User: The target is a ParE-like toxin domain-containing protein. Its site combines a bulky tryptophan, a strand with backbone groups to satisfy, and charges of both signs. How can a nanobody suit them all?

Target: MSQRSQTLTEGLVAPVNVPEPYRRKAVRQLTLFRCGKNNFTRITANGADYLKIDIGLFWRLLSKNSGKDWELMTHERYSKAIWK

Starting nanobody: QVQLQESGGGLVQPGGSLRLSCAASGFSIRDYDMYWVRQAPEKGLEWVSTIEYVLGILYYKDSVKGRFTVSRDNAKNTLYLQMNSLKPEDAAQYYCATLLLSRGRYYSYRGQGTQVTVSS

Advisor: Every structure and outcome here comes from computation, not experiment. Numbering runs sequentially along each chain, without an antibody scheme. Initially, the binder's Y35, V37, L45, W47, A97, L99 and S108 surround target W83. CDR3 pairs with the target's strand at R42 and T44, while CDR2 meets its L57, F58 and H75.

User: We begin with R105W and Y106Q in CDR3. R105 lies against target R42, hydrogen-bonds to T44 and salt-bridges D49; Y106 rests on target T41 and I43. Is the binder predicted to improve?

Advisor: It appears not; predicted binding worsens. Q106 keeps the backbone pairing but leaves target I43, W105 touches only target R42, and contacts shift around CDR2. Losing arginine's polar partners may contribute, though neither mutation is isolated.

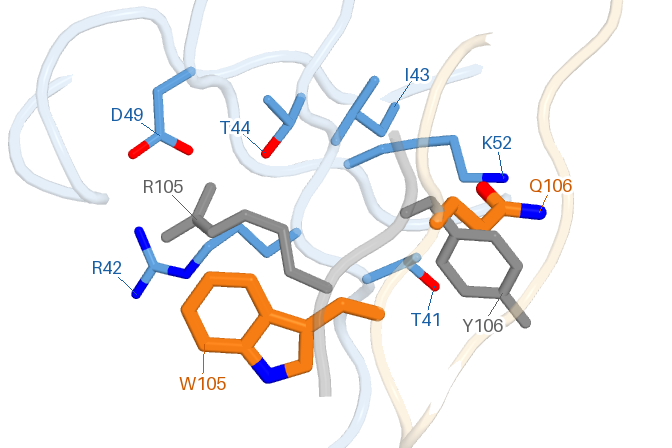
Y106Q and R105W, with old side chains gray, new ones orange, and target residues including R42, I43, T44 and D49 blue. Only one of the repeated predictions is pictured each time, with dashes for its possible hydrogen bonds; a bond that most other predictions lack is treated as absent in the text.

User: Binder T98 only grazes target W83. Would T98K, with Y106L at the strand, help or hurt the modelled interaction?

Advisor: Hurt, badly. No reliable binding arrangement emerges, so contacts cannot explain it. Lysine might disturb the base of CDR3, or leucine might fit the strand poorly.

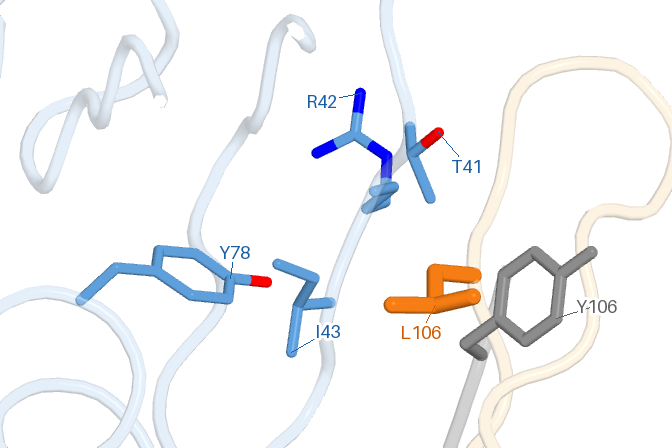
Y106L beside target T41, R42, I43 and Y78.

User: Binder S108 pairs its backbone with target T44 and touches A45 and W83. Is predicted binding lower or higher after S108T plus Y106W?

Advisor: Lower. W106 keeps tyrosine's contacts, while T108 keeps its packing but loses the backbone bond. Threonine's extra methyl may crowd the pairing.

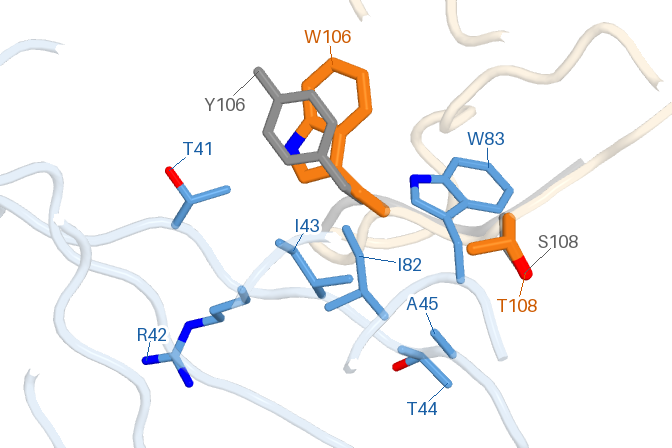
Y106W and S108T along target T41 to A45 and near W83.

User: Binder L99 touches target I43 and W83. Would L99K, with neighbouring T98W, likely compromise the predicted hold?

Advisor: Yes, severely, and the binder cannot be placed with confidence. Burying charge between hydrophobic side chains is a plausible cost, although tryptophan's bulk could also matter.

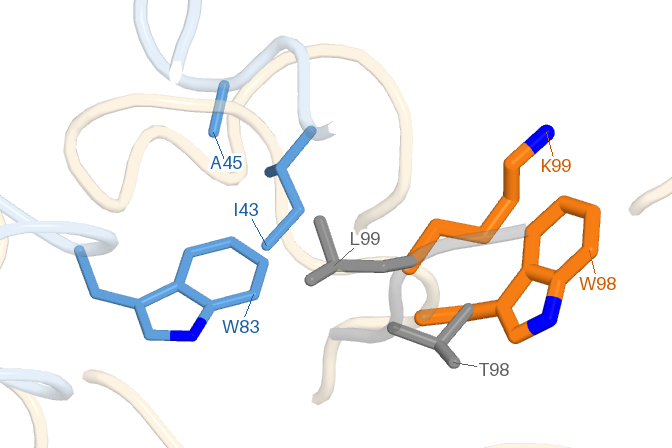
L99K and T98W, laid onto the earlier design's pose, near target I43, A45 and W83.

User: In CDR2, Y59 hydrogen-bonds to the target's L57 backbone and leans on F58 and H75. Do Y59R and R105L, replacing the salt-bridging arginine, improve the prediction?

Advisor: It appears not; computed binding is far worse, with no dependable pose. Leucine cannot form a salt bridge and arginine lacks tyrosine's ring, so either mutation could be responsible.

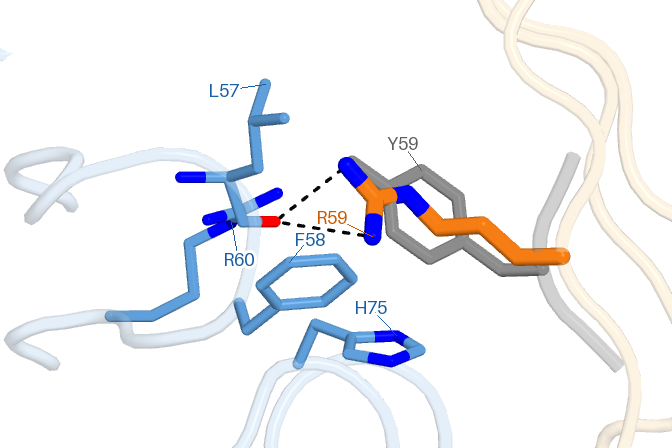
Y59R near target L57, F58, R60 and H75.

User: Would Y106H alone, changing the ring over target T41 and I43, help or hurt the predicted interaction?

Advisor: Help, greatly, and this replaces the starting design as the current lead. H106 keeps the same packing and the backbone bonds to target R42 and T44, so the contacts leave the gain unexplained.

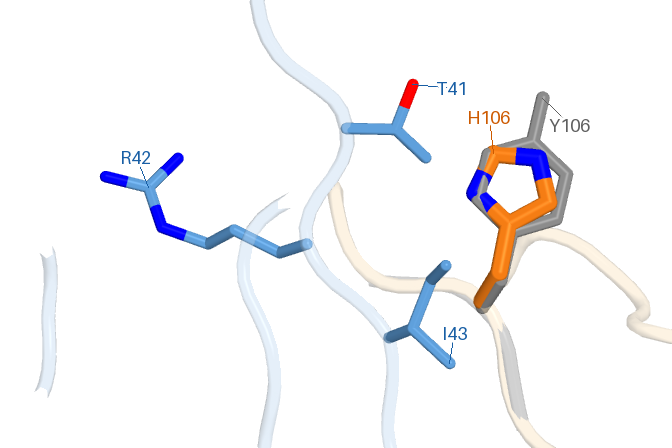
Y106H beside target T41, R42 and I43.

User: In the current lead, S108 also hydrogen-bonds to the target's N46 backbone. Is modelled binding lower or higher after S108I?

Advisor: Much lower, and the binder's placement becomes uncertain. Isoleucine has no hydroxyl and is probably too bulky beside the paired backbones.

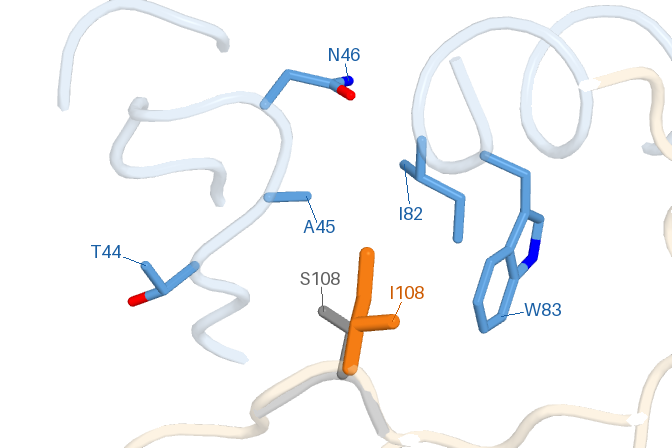
S108I among target T44, A45, N46 and W83.

User: Binder I57 just brushes target L57, whose backbone binder Y59 holds. Would I57L with Y59I likely compromise the computed hold?

Advisor: Yes, greatly. Binder L57 reaches target F58, and binder L55 meets target L57. However, I59 lies against target H75 and E76, without the backbone bond. The added packing perhaps cannot repay that loss.

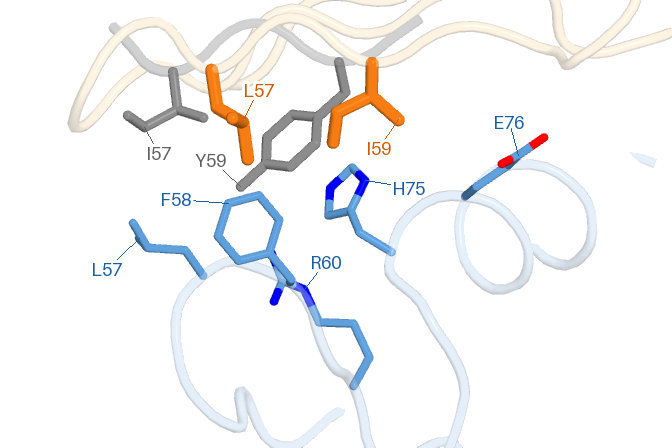
Y59I and I57L near target L57, F58, H75 and E76.

User: In CDR2, T50 makes only glancing contact with target H75 and S79. Is the binder expected to improve with T50N and Y59L?

Advisor: It appears not; predicted binding falls sharply. N50 hardly reaches target S79, and L59 retains target F58 and H75 but not the hydrogen bond. Binder W47 also leaves target W83, and bonds to target E76 and N46 vanish, suggesting a wider loosening.

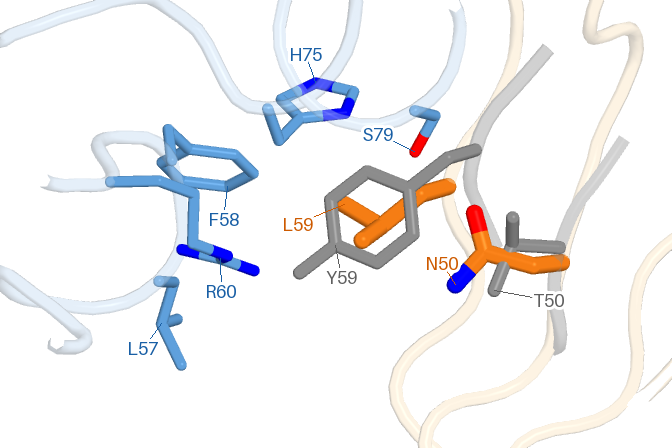
Y59L and T50N near target L57, F58, H75 and S79.

User: CDR2's E52 and V54 have no lasting target contact. Would E52R with V54I help or hurt in the predictions?

Advisor: Help, and both join Y106H in the current lead. R52 hydrogen-bonds to the target's L57 backbone and rests on H75, despite the target's positive R60 nearby. I54 covers target L57, binder I57 meets target F58, and T50 bonds to target S79. Y59 trades target L57 and F58 for E76. Broader coverage of this loop plausibly helps, though neither mutation can take sole credit.

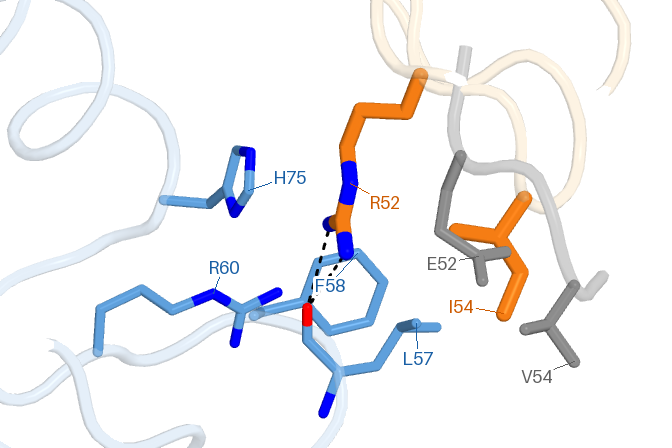
E52R and V54I beside target L57, F58, R60 and H75.

User: Binder R52 now holds that loop, and R105 bridges to target D49. Is predicted binding lower or higher after R52T and R105Y?

Advisor: Far lower. T52 scarcely reaches target H75, Y105 touches only target R42, and S108 loses its bond to target N46. Both arginines sit near positive charges in the current lead, but their combined contacts seem to outweigh the repulsion.

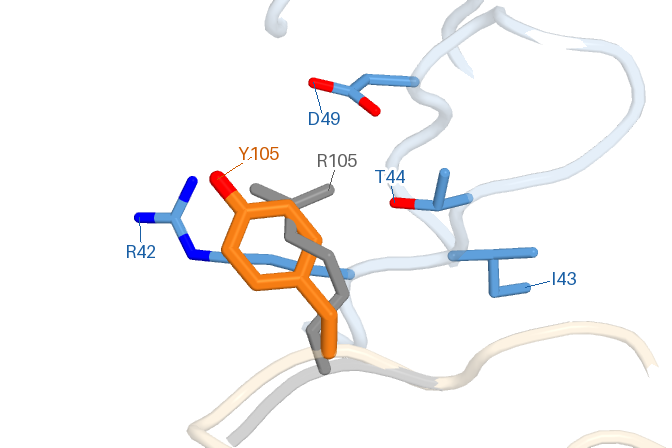
R105Y near target R42, I43, T44 and D49.

User: This round pairs L101P with H106Y in CDR3. L101 has no stable target contact, and H106 covers target T41 and I43. Would these likely compromise the hold?

Advisor: Unlikely; the predicted hold tightens, and both enter the current lead. P101 gains no steady contact and Y106 matches histidine's. Since histidine beat tyrosine earlier, proline may be helping by stiffening the loop, but it is not tested alone.

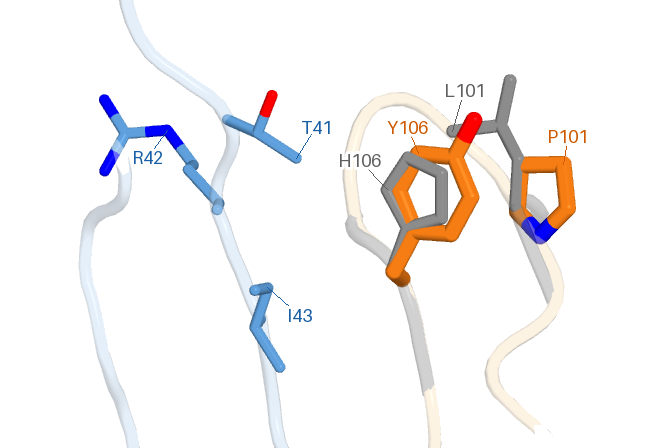
H106Y and L101P with target T41, R42 and I43.

User: CDR1's Y35 flanks target W83, and Y59 now touches target H75 and E76. Do Y35D and Y59R improve the modelled binder?

Advisor: It appears not; predicted binding is much worse. D35 touches and hydrogen-bonds to target W83, and R59 moves to target F58, but W47 loses target W83 and T50 its bond to target S79. A new hydrogen bond probably cannot compensate for lost aromatic packing and a partly buried charge.

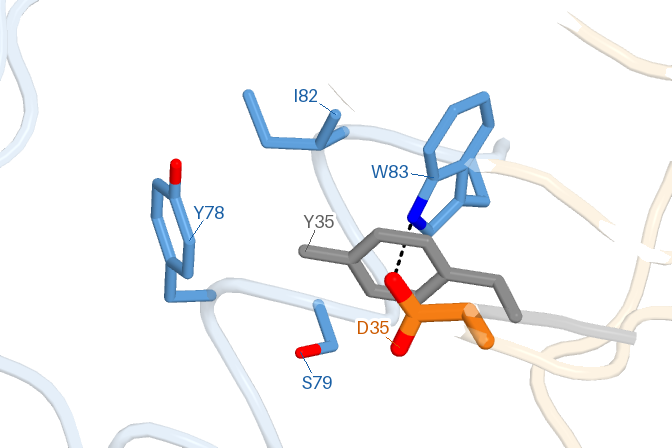
Y35D near target Y78, S79, I82 and W83.

User: Binder Y107 rests on target T44, and S108 bonds to target T44 and N46. Would Y107L with S108L help or hurt the computed interaction?

Advisor: Hurt, considerably. The leucines preserve local packing and backbone pairing, but the N46 bond goes. Binder W47 leaves target E76 and S79, while Y35 picks up S79. Added bulk may be shifting the binder.

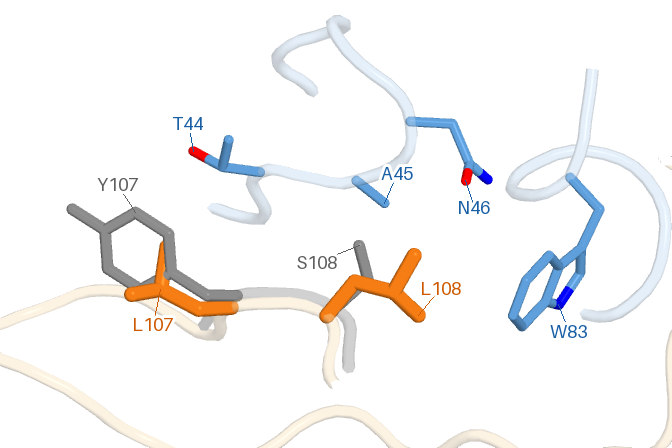
S108L and Y107L beside target T44, A45, N46 and W83.

User: Binder Y106 again covers target T41 and I43. Is predicted binding lower or higher after Y106W alone?

Advisor: Neither; it is essentially the same, so the current lead stays. W106 retains the packing and backbone bonds, suggesting room for a larger ring. That casts suspicion on S108T in the earlier pairing, although the surrounding sequence differs.

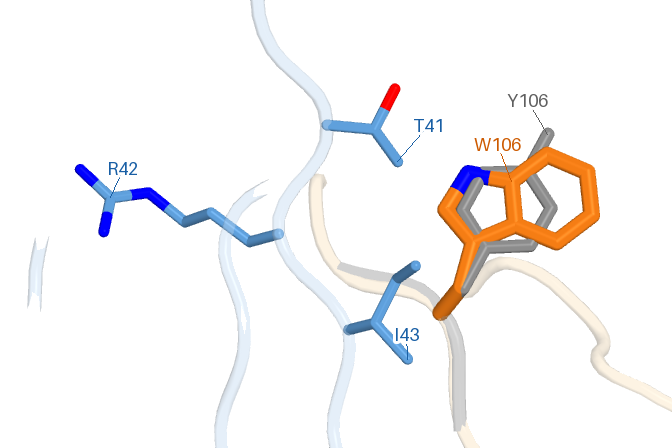
Y106W beside target T41, R42 and I43.

User: Would S108L alone, replacing the serine bonded to target N46, likely compromise the modelled hold?

Advisor: Yes, severely. L108 still pairs with target T44 but loses N46; W47 again leaves target E76 and S79, and I54 leaves target L57. The damage needs no mutation at binder 107. Together with threonine and isoleucine, this suggests that 108 needs a very small, polar side chain.

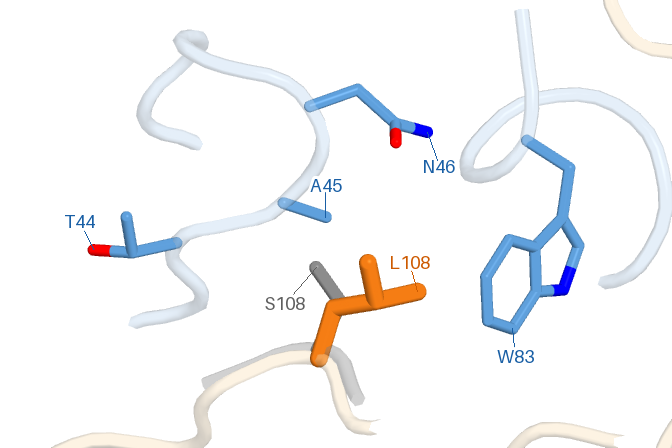
S108L among target T44, A45, N46 and W83.

User: Which design comes out best overall?

Advisor: The one carrying E52R, V54I and L101P, with tyrosine restored at 106. It is predicted to bind far better than the start, through a confidently modelled interface.

Final nanobody: QVQLQESGGGLVQPGGSLRLSCAASGFSIRDYDMYWVRQAPEKGLEWVSTIRYILGILYYKDSVKGRFTVSRDNAKNTLYLQMNSLKPEDAAQYYCATLLPSRGRYYSYRGQGTQVTVSS

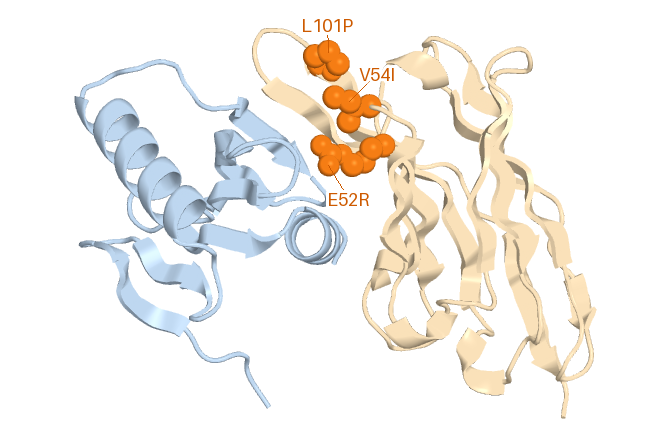
The whole final complex, target pale blue and binder pale orange, with side chains that differ from the start as orange spheres.

User: What does this target want from a binder?

Advisor: The predictions favor a hydrophobic, aromatic cradle for target W83, built from binder Y35, V37, L45, W47, A97 and L99. Along the target's strand, they favor CDR3 backbone pairing, with arginine at 105 reaching target D49, a ring at 106 and serine at 108, perhaps supported by proline at 101. Around target L57, F58 and H75, they favor binder R52 together with hydrophobic I54, keeping I57 and Y59.

The clearest thing to avoid is a bulky hydrophobic residue at binder 108. Charge at 35 or 99 and replacement of Y59 or R105 also look unfavorable, though those predictions rest on paired mutations.